Q: The target is the chaperone NapD from Azospirillum agricola: MTATPETHISSLVIQHSPDRTEAVRAAASSIAGLDWCASENGKAVVTLVTASAGAVIDHIATLNAVPGVHTTTMVFHHYEPAD
The starting antibody Fv, numbered sequentially along each chain, is: VH: QVQLVQSGAEVKKPGASVKVSCKASGYTSLFYIDSWVRQAPGQGLEWMGVIDSFGYTAYAQKLQGRVTMTTDTSTSTAYMELRSLRSDDTAVYYCARIDFDIRLVWGQGTTVTVSS VL: DIQMTQSPSSLSASVGDRVTITCRASEDIFNQLSWYQQKPGKAPKLLIYAADKLQTGVPSRFSGSGSGTDFTLTISSLQPEDFATYYCQQDFDGATFGQGTKLEIK

Backbone model:
């Protein structure tokens, strides 16, 4: 593990069945580095801090597999060297 | 219908600052992301930075230290301030917003002219 | 920083033609690429996001493809109102626009 340390910051919009909000939130909150920022009528915004771009992509796949989730869209992403 | 309305044109001297406003109407979303983009005469689009409705910001590296983006949720208005203006900051400045519906809306643009 | 290179810088085409515009990223941006249309004196209009997803209200003659570093915008049957400059934008690290492609109808 010799890669240069990085911090990746992403914003994701999760569209899901409105009656699945609590289950989706619980599943999302179990992801390390994820903060549940806002939720409204089957739409949720999360921020995600990860050590790599691949981790962001993997977490999107995890969220898409949660029952009741229709889409997960990355609407912002930035990375910088870790301090 | 959702609209973003920007403040009027500005003429500034080198070394001054400019603050452009972007007021949203028809929005009720809890979360949105505002981007600021500029376009110099005859040139392409240049991303300046972003601010979300919770106050998180990220700026283009070239503008770090000269730009500040803020939001006032009580008036649904975003602001972009560019300091230490130079003649190559002459451009049309746009705000753009993405919300929960993954809809992208642009303001009409604000012309900023920097000349002596 | 991630640089975006569009090709061609300009092109002329006739109504009904199939037009392709390409965009190459300097590094892997996965599917984080958008296509915009801008007409003179107007703000840009989003056409395609996430490489291949059509924005609501955009005619189906517009399509996007690609992943990784190479992306394509296609207009399947060019219409007179498609005269514009087209930009790609990555949003994987900050955001960077390509230099633009001016499409002229002839």
């Amino acid at each position: 593990m010799t890669a240069t340390p990085e911090t990746h910051i992403s914003s994701l919009v999760i569209q899901h069945s409105p009656d699945r909000t609590e289950a989706v939130r619980a599943a999302a909150s179990s992801i390390a580095g994820l903060d549940w920022c806002a939720s409204e009528n089957g739409k949720a915004v999360v921020t995600l801090v990860t050590a790599s771009a691949g981790a962001v992509i993997d977490h999107i796949a995890t969220l898409n597999a949660v029952p009741g989730v229709h889409t997960t869209t990355m609407v912002f992403h930035h990375y910088e060297p870790a301090d | 219908q959702v609209q973003l309305v920007q403040s009027g044109a500005e003429v500034k001297k080198p070394g001054a600052s400019v603050k452009v406003s972007c007021k949203a109407s028809g929005y009720t979303s809890l979360f949105y992301i505002d981007s600021w983009v500029r376009q110099a005469p005859g040139q392409g689009l240049e991303w300046m930075g972003v601010i979300d409705s919770f106050g998180y910001t990220a700026y283009a590296q070239k503008l770090q230290g000269r730009v500040t983006m803020t939001t006032d949720t009580s008036t649904s208005t975003a602001y972009m301030e560019l300091r230490s203006l130079r003649s190559d900051d002459t451009a049309v400045y746009y705000c753009a917003r993405i919300d929960f519906d993954i809809r992208l809306v642009w303001g009409q643009g604000t012309t900023v002219t920097v000349s002596s | 920083d991630i640089q975006m290179t569009q090709s061609p810088s300009s092109l002329s085409a006739s109504v009904g033609d199939r037009v392709t515009i390409t965009c190459r990223a300097s590094e892997d941006i996965f599917n984080q690429l958008s296509w915009y249309q801008q007409k003179p004196g107007k703000a840009p209009k989003l056409l395609i996001y996430a490489a291949d997803k059509l924005q609501t209200g955009v005619p189906s003659r517009f399509s996007g493809s690609g992943s990784g570093t190479d992306f394509t915008l296609t207009i399947s049957s060019l219409q007179p109102e498609d005269f514009a400059t087209y930009y790609c934008q990555q949003d994987f690290d900050g955001a960077t626009f390509g230099q633009g492609t001016k499409l002229e109808i002839k």

A: All structures and effects on binding described here are computed predictions, not laboratory measurements.

Q: Is binding preserved with heavy-chain I102T and light-chain F92D?

A: No, predicted binding is greatly reduced. Heavy-chain Ile102 rests against target Val13 and Thr73, while light-chain Phe92 meets target Ala53 and His77. The variant has no reliable placement, so its contacts are unknown, but polar replacements plausibly spoil hydrophobic packing. The starting design stays the baseline.

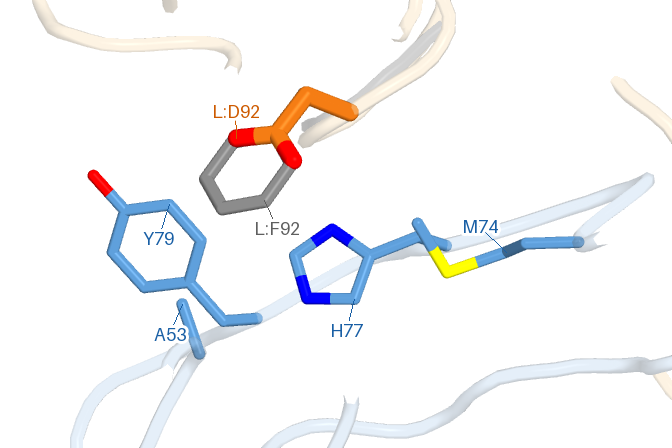
Light-chain F92D, overlaid on the earlier pose, with the old side chain gray, the new one orange, and target Ala53 and His77 blue. Dashes in these pictures mark polar contacts in a single prediction; the text goes by what most predictions agree on, which may be fewer bonds.

Q: Would heavy-chain S29E with light-chain F30Y make the binder better?

A: Probably not; predicted binding looks unchanged, and neither mutation is kept. Heavy-chain position 29 makes no lasting contact either way. Light-chain Tyr30 loses target Ala53 but still lies against Ile57, suggesting that the added hydroxyl is tolerated.

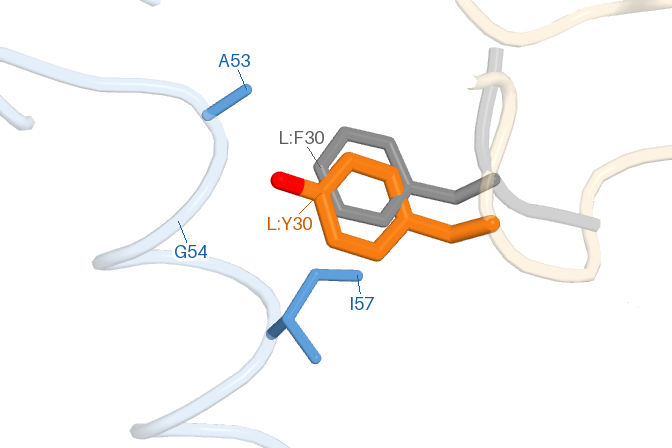
Light-chain F30Y beside target Ala53, Gly54 and Ile57.

Q: Is the light-chain Q32I/F92I variant a weaker or stronger partner?

A: Apparently neither in the model, so the baseline stands. Light-chain Ile32 gives up a hydrogen bond to the target's Met74 backbone but adds packing against Ile57. Light-chain Ile92 retains target Ala53 and His77, and light-chain Phe30 gains target Gly54. The extra packing may offset the lost bond.

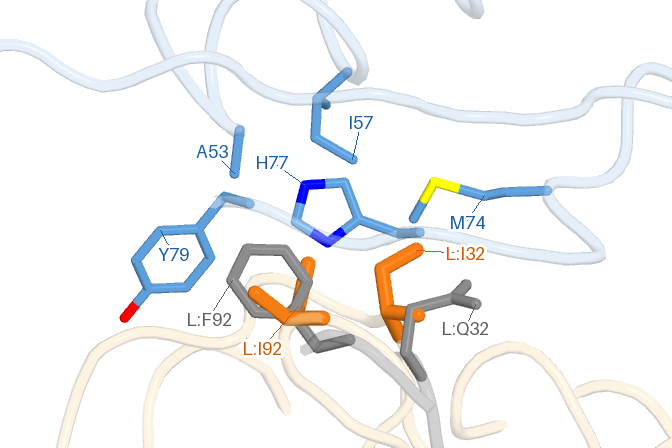
Light-chain Q32I/F92I with target Ala53, Ile57, Met74 and His77.

Q: Up, down, or flat: binding after light-chain F30G/F92L?

A: Sharply down in the prediction, and both are dropped. No dependable complex emerges. Glycine removes the ring that covers target Ala53 and Ile57, a likely cost, though leucine's share cannot be separated.

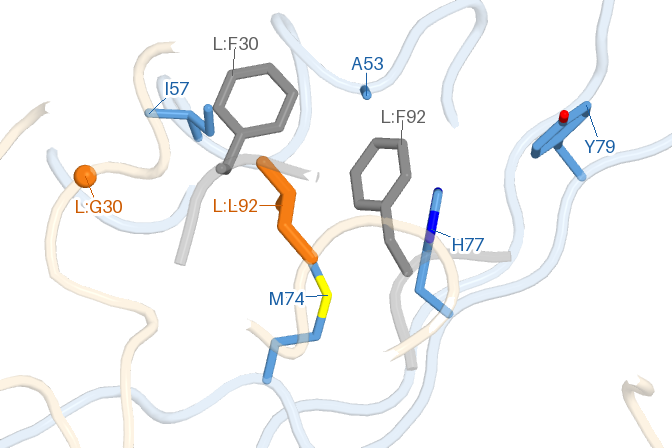
Light-chain F30G/F92L near target Ala53, Ile57 and His77.

Q: Summarise the binding consequence of heavy-chain Y56D with light-chain D93N.

A: Unaltered binding, as modelled, so the baseline stays. Heavy-chain Asp56 abandons the tyrosine's contacts with target Ile9 and Phe76, while light-chain Asn93 remains against target Tyr79. Either the lost ring matters little or the asparagine compensates.

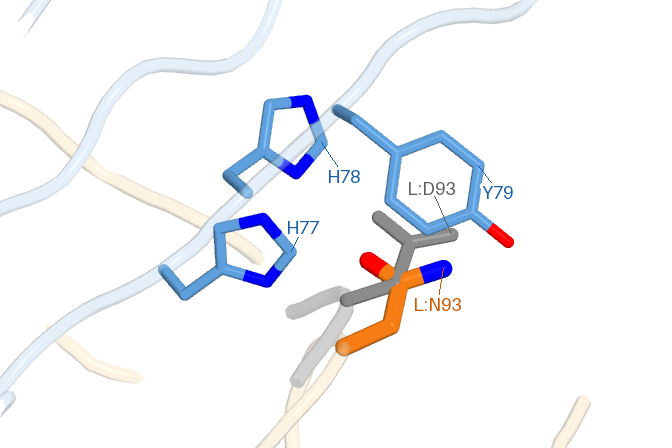
Light-chain D93N alongside target His77, His78 and Tyr79.

Q: Is binding preserved with heavy-chain L30F and light-chain F92N?

A: No, it's predicted to be reduced, and the pair is discarded. Heavy-chain Leu30 only grazes target Ala38, whereas light-chain Phe92 sits against target Ala53 and His77. The new geometry is uncertain, but a small polar amide may be a poor substitute for that ring.

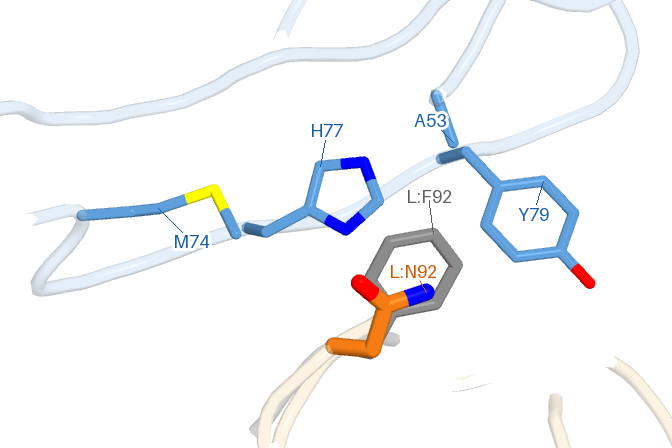
Light-chain F92N with target Ala53, Met74 and His77.

Q: Would heavy-chain L30N/D101W/I102F with light-chain F92W make the binder better?

A: Probably not; it looks worse in the model, and none is retained. Heavy-chain Trp101 cannot form the aspartate's salt bridge to target Lys43, and heavy-chain Phe102 might crowd target Val13 and Thr73. With no trustworthy structure, no single mutation can be blamed.

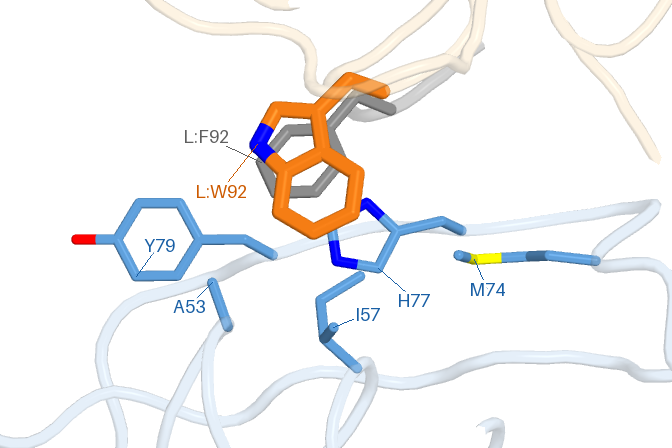
Light-chain F92W among target Ala53, Ile57, Met74 and His77.

Q: Does heavy-chain F100I with light-chain D93N give a weaker or stronger partner?

A: Stronger, the prediction suggests, and this becomes the baseline. Heavy-chain Ile100 keeps target Glu40 and Val45 while exchanging Ala38 for Lys43. Light-chain Asn93 adds a hydrogen bond to the target's Tyr79 backbone, perhaps because an amide can donate as well as accept. D93N also features in an earlier neutral step, so credit remains unassigned.

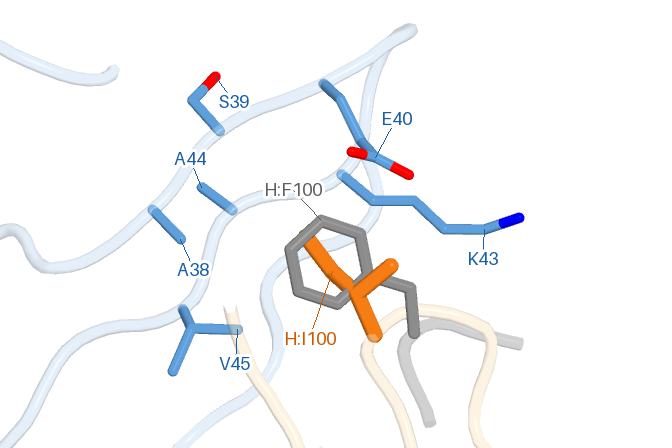
Heavy-chain F100I beside target Ala38, Glu40, Lys43 and Val45.

Q: Up, down, or flat: binding after heavy-chain L30V/I102L?

A: Up, as computed, and both carry forward. Heavy-chain Val30 brushes target Ala38, and heavy-chain Leu102 meets the same target Val13 and Thr73 as isoleucine. Heavy-chain Asp101 gains packing against target Lys43. A subtly better fit is possible, but these contacts explain little.

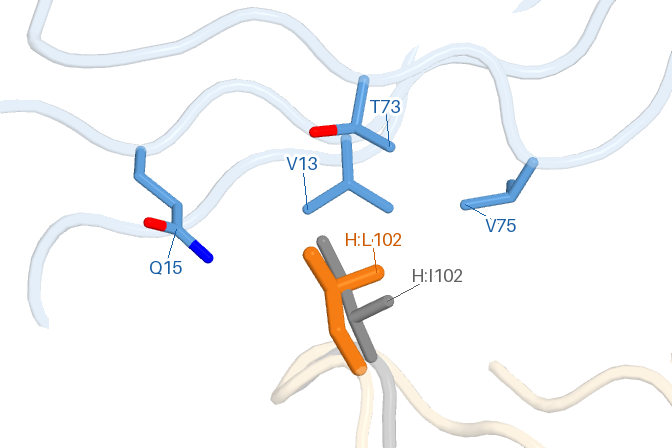
Heavy-chain I102L near target Val13, Thr73 and Val75.

Q: Summarise the effect of heavy-chain F31V/I100L/L102A with light-chain G94R.

A: Greatly reduced binding is predicted, without a credible arrangement, so the baseline holds. Shrinking heavy-chain Phe31 and Leu102 probably uncovers target Val45, Val13 and Thr73. Arginine might also disturb the backbone hydrogen bond between light-chain Gly94 and target His77.

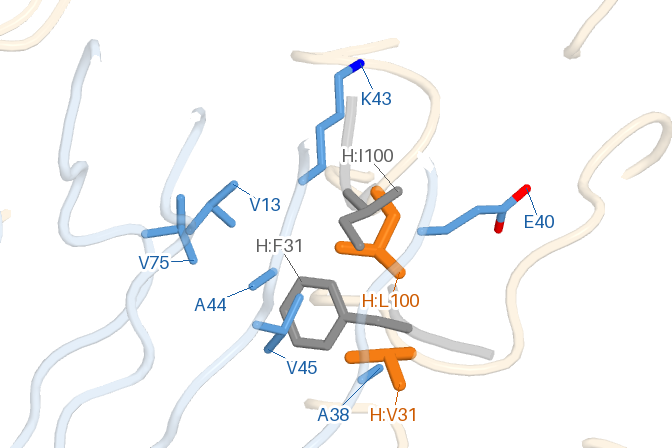
Heavy-chain F31V/I100L with target Glu40, Lys43 and Val45.

Q: Is binding preserved in the light-chain F92Q/N93T variant?

A: No, the model has it reduced, and neither is kept. Light-chain Gln92 adds a hydrogen bond to target His77 but loses Ala53, Met74 and Tyr79. Hydrogen bonds from light-chain positions 32, 93 and 94 to the target backbone also disappear. The new polar contact seems insufficient to repay those losses.

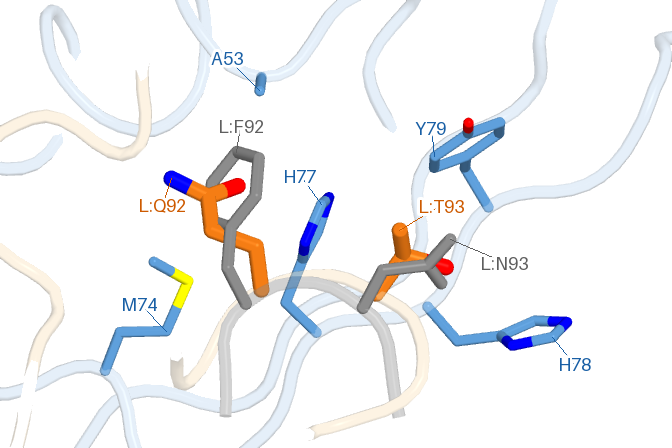
Light-chain F92Q/N93T beside target Ala53, Met74, His77 and Tyr79.

Q: Would heavy-chain Y56R with light-chain G94Q improve the binder?

A: Probably not; modelled binding looks unchanged, as is the baseline. Heavy-chain Arg56 leaves target Ile9 and Phe76 and merely skims Ser11 and Thr47. Light-chain Gln94 loses the backbone bond to target His77, while heavy-chain Ile100 gains target Ala44. Neither replaced residue appears essential.

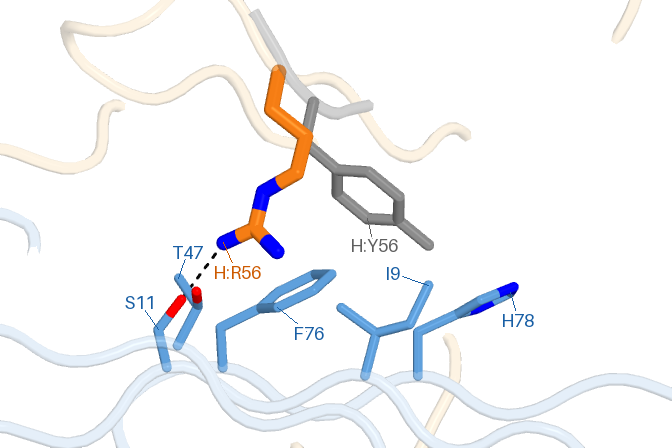
Heavy-chain Y56R among target Ile9, Ser11, Thr47 and Phe76.

Q: Is the partner weaker or stronger with heavy-chain F31I/D101P and light-chain E27Q/Y49F?

A: Much weaker, it appears from the prediction, and all are dropped. In the baseline, heavy-chain Phe31 covers target Val45, heavy-chain Asp101 pairs with target Lys43, and light-chain Glu27 hydrogen-bonds to target Tyr79; light-chain Tyr49 has no stable contact. The variant cannot be placed reliably, but proline removes the pairing charge and may distort the loop.

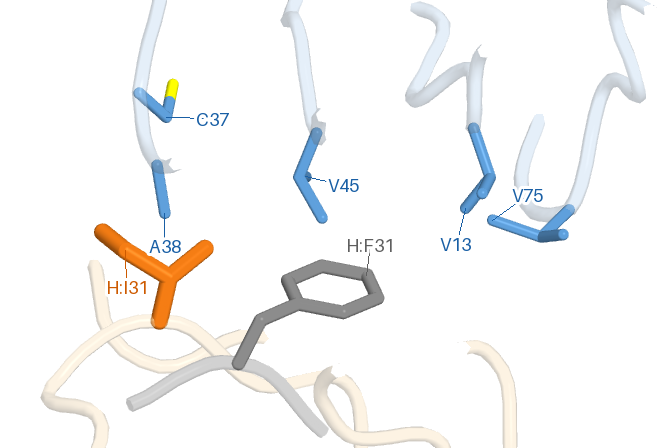
Heavy-chain F31I near target Ala38, Val45 and Val75.

Q: Up, down, or flat after heavy-chain S29N with light-chain F30Y/F92H/N93L?

A: Predicted binding is down, leaving the baseline in place. Heavy-chain Asn29 and light-chain Tyr30 keep their predecessors' contacts. Light-chain His92 hydrogen-bonds to target His77 but, like glutamine, loses Ala53, Met74 and Tyr79. Light-chain Leu93 and Gln32 lack the earlier bonds to the target backbone. Again, polarity at light-chain position 92 seems a poor trade for packing.

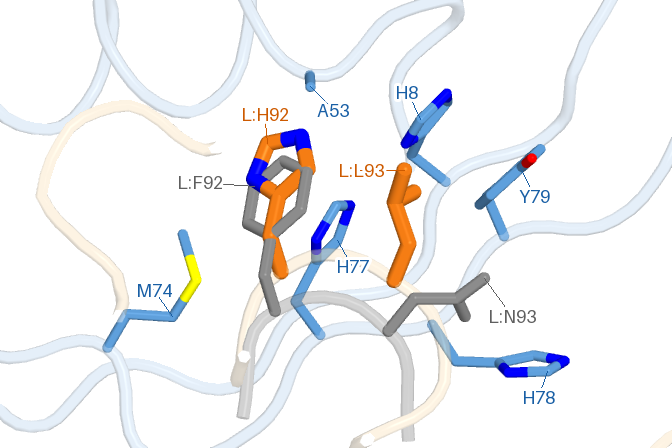
Light-chain F92H/N93L with target Ala53, Met74, His77 and Tyr79.

Q: Summarise the consequence of heavy-chain F31W with light-chain F92W.

A: Greatly enhanced binding is predicted, making this the baseline. Heavy-chain Trp31 spans target Val45 and now Val75, while light-chain Trp92 retains phenylalanine's contacts. Heavy-chain Ile33 shifts from target Val75 to Phe76, joined by heavy-chain Trp47, although light-chain Gln32 loses its hydrogen bond. Larger rings plausibly bury more hydrophobic surface. F92W also appears in an earlier unfavorable step, so its companions seem to matter.

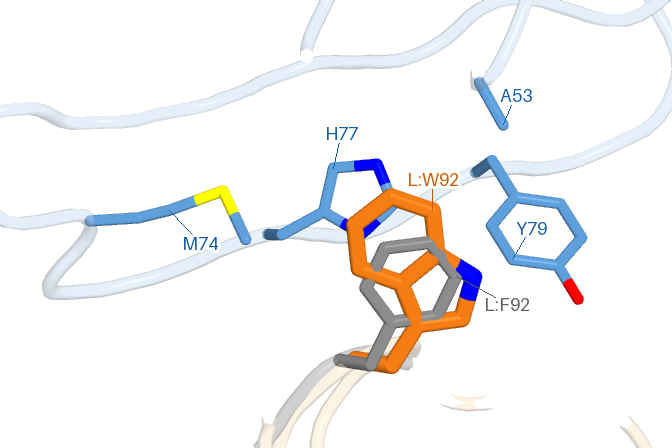
Light-chain F92W alongside target Ala53, Met74, His77 and Tyr79.

Q: Is binding preserved in the heavy-chain I33M/F54D/A58H/I98L variant?

A: Preserved and improved in the model, and all carry forward. Heavy-chain Met33 reaches both target Val75 and Phe76, and heavy-chain Leu98 settles against that valine. Heavy-chain His58 keeps target Phe76 and adds packing and a hydrogen bond with His78. Light-chain Gln32 regains its bond. Together these may outweigh the losses, including heavy-chain Phe54's packing against target Cys37 and Ala38, and heavy-chain Trp31's against target Val75.

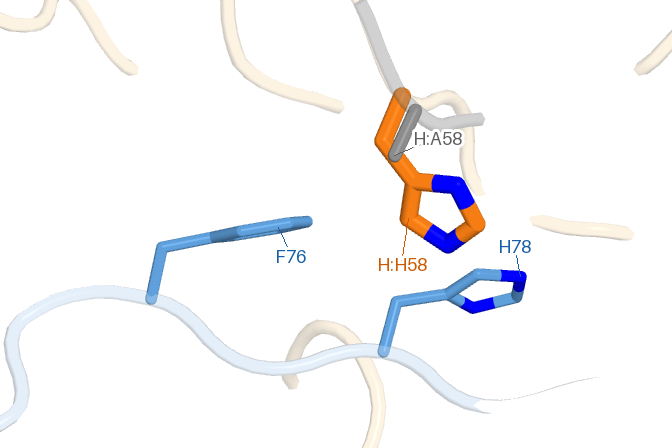
Heavy-chain A58H beside target Phe76 and His78.

Q: Would heavy-chain D101I/L102S make the binder better?

A: Probably not; predicted binding looks worse, so neither is adopted. Heavy-chain Ile101 forfeits the salt bridge to target Lys43, and heavy-chain Ser102 loses target Thr73 and scarcely reaches Val13. New packing by heavy-chain Ile100 against target Ala38 and Glu40 apparently cannot compensate.

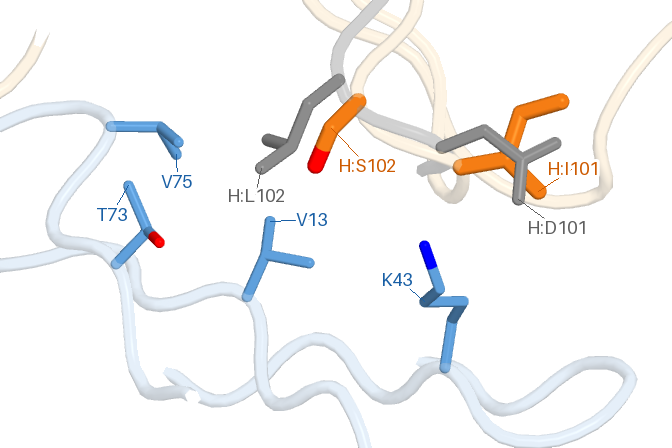
Heavy-chain D101I/L102S with target Val13, Lys43 and Thr73.

Q: Which design is best overall?

A: The one combining heavy-chain L30V/F31W/I33M/F54D/A58H/I98L/F100I/I102L with light-chain F92W/D93N. Its interface is confidently modelled, and it is predicted to bind far better than the start: VH: QVQLVQSGAEVKKPGASVKVSCKASGYTSVWYMDSWVRQAPGQGLEWMGVIDSDGYTHYAQKLQGRVTMTTDTSTSTAYMELRSLRSDDTAVYYCARLDIDLRLVWGQGTTVTVSS VL: DIQMTQSPSSLSASVGDRVTITCRASEDIFNQLSWYQQKPGKAPKLLIYAADKLQTGVPSRFSGSGSGTDFTLTISSLQPEDFATYYCQQDWNGATFGQGTKLEIK

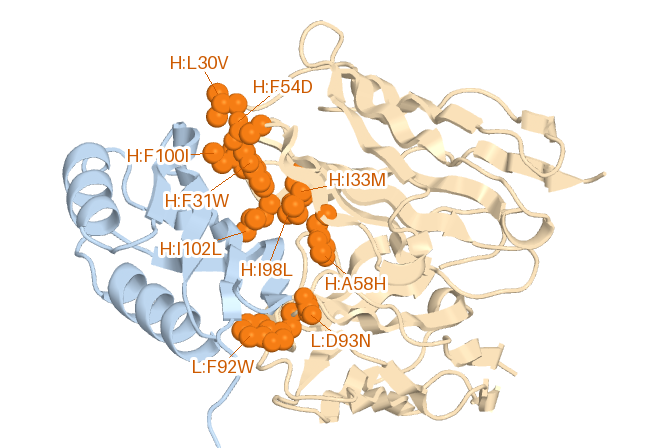
The whole final complex, with the target pale blue, the binder pale orange and mutated side chains as orange spheres.

Q: What does this target want from a binder?

A: The predictions favor hydrophobic coverage of its strands, supported by well-placed polar bonds. On the heavy chain, that means a large aromatic at 31 and an aliphatic residue at 100 over target Val45, plus leucine at 102 against target Val13 and Thr73. Heavy-chain Met33, His58 and Leu98 cover target Val75, Phe76 and His78, while heavy-chain Asp101 pairs with target Lys43.

On the light chain, they favor an aromatic at 30 against the target's helical Ala53 and Ile57, and a bulky hydrophobic residue at 92 beside target Met74 and His77. Amides at light-chain 32 and 93 bond to the target backbone.

They disfavor variants with smaller polar residues at light-chain 92, no ring at light-chain 30 or heavy-chain 31, no acid at heavy-chain 101, or a small residue at heavy-chain 102. Because every step combines mutations, each preference remains an inference.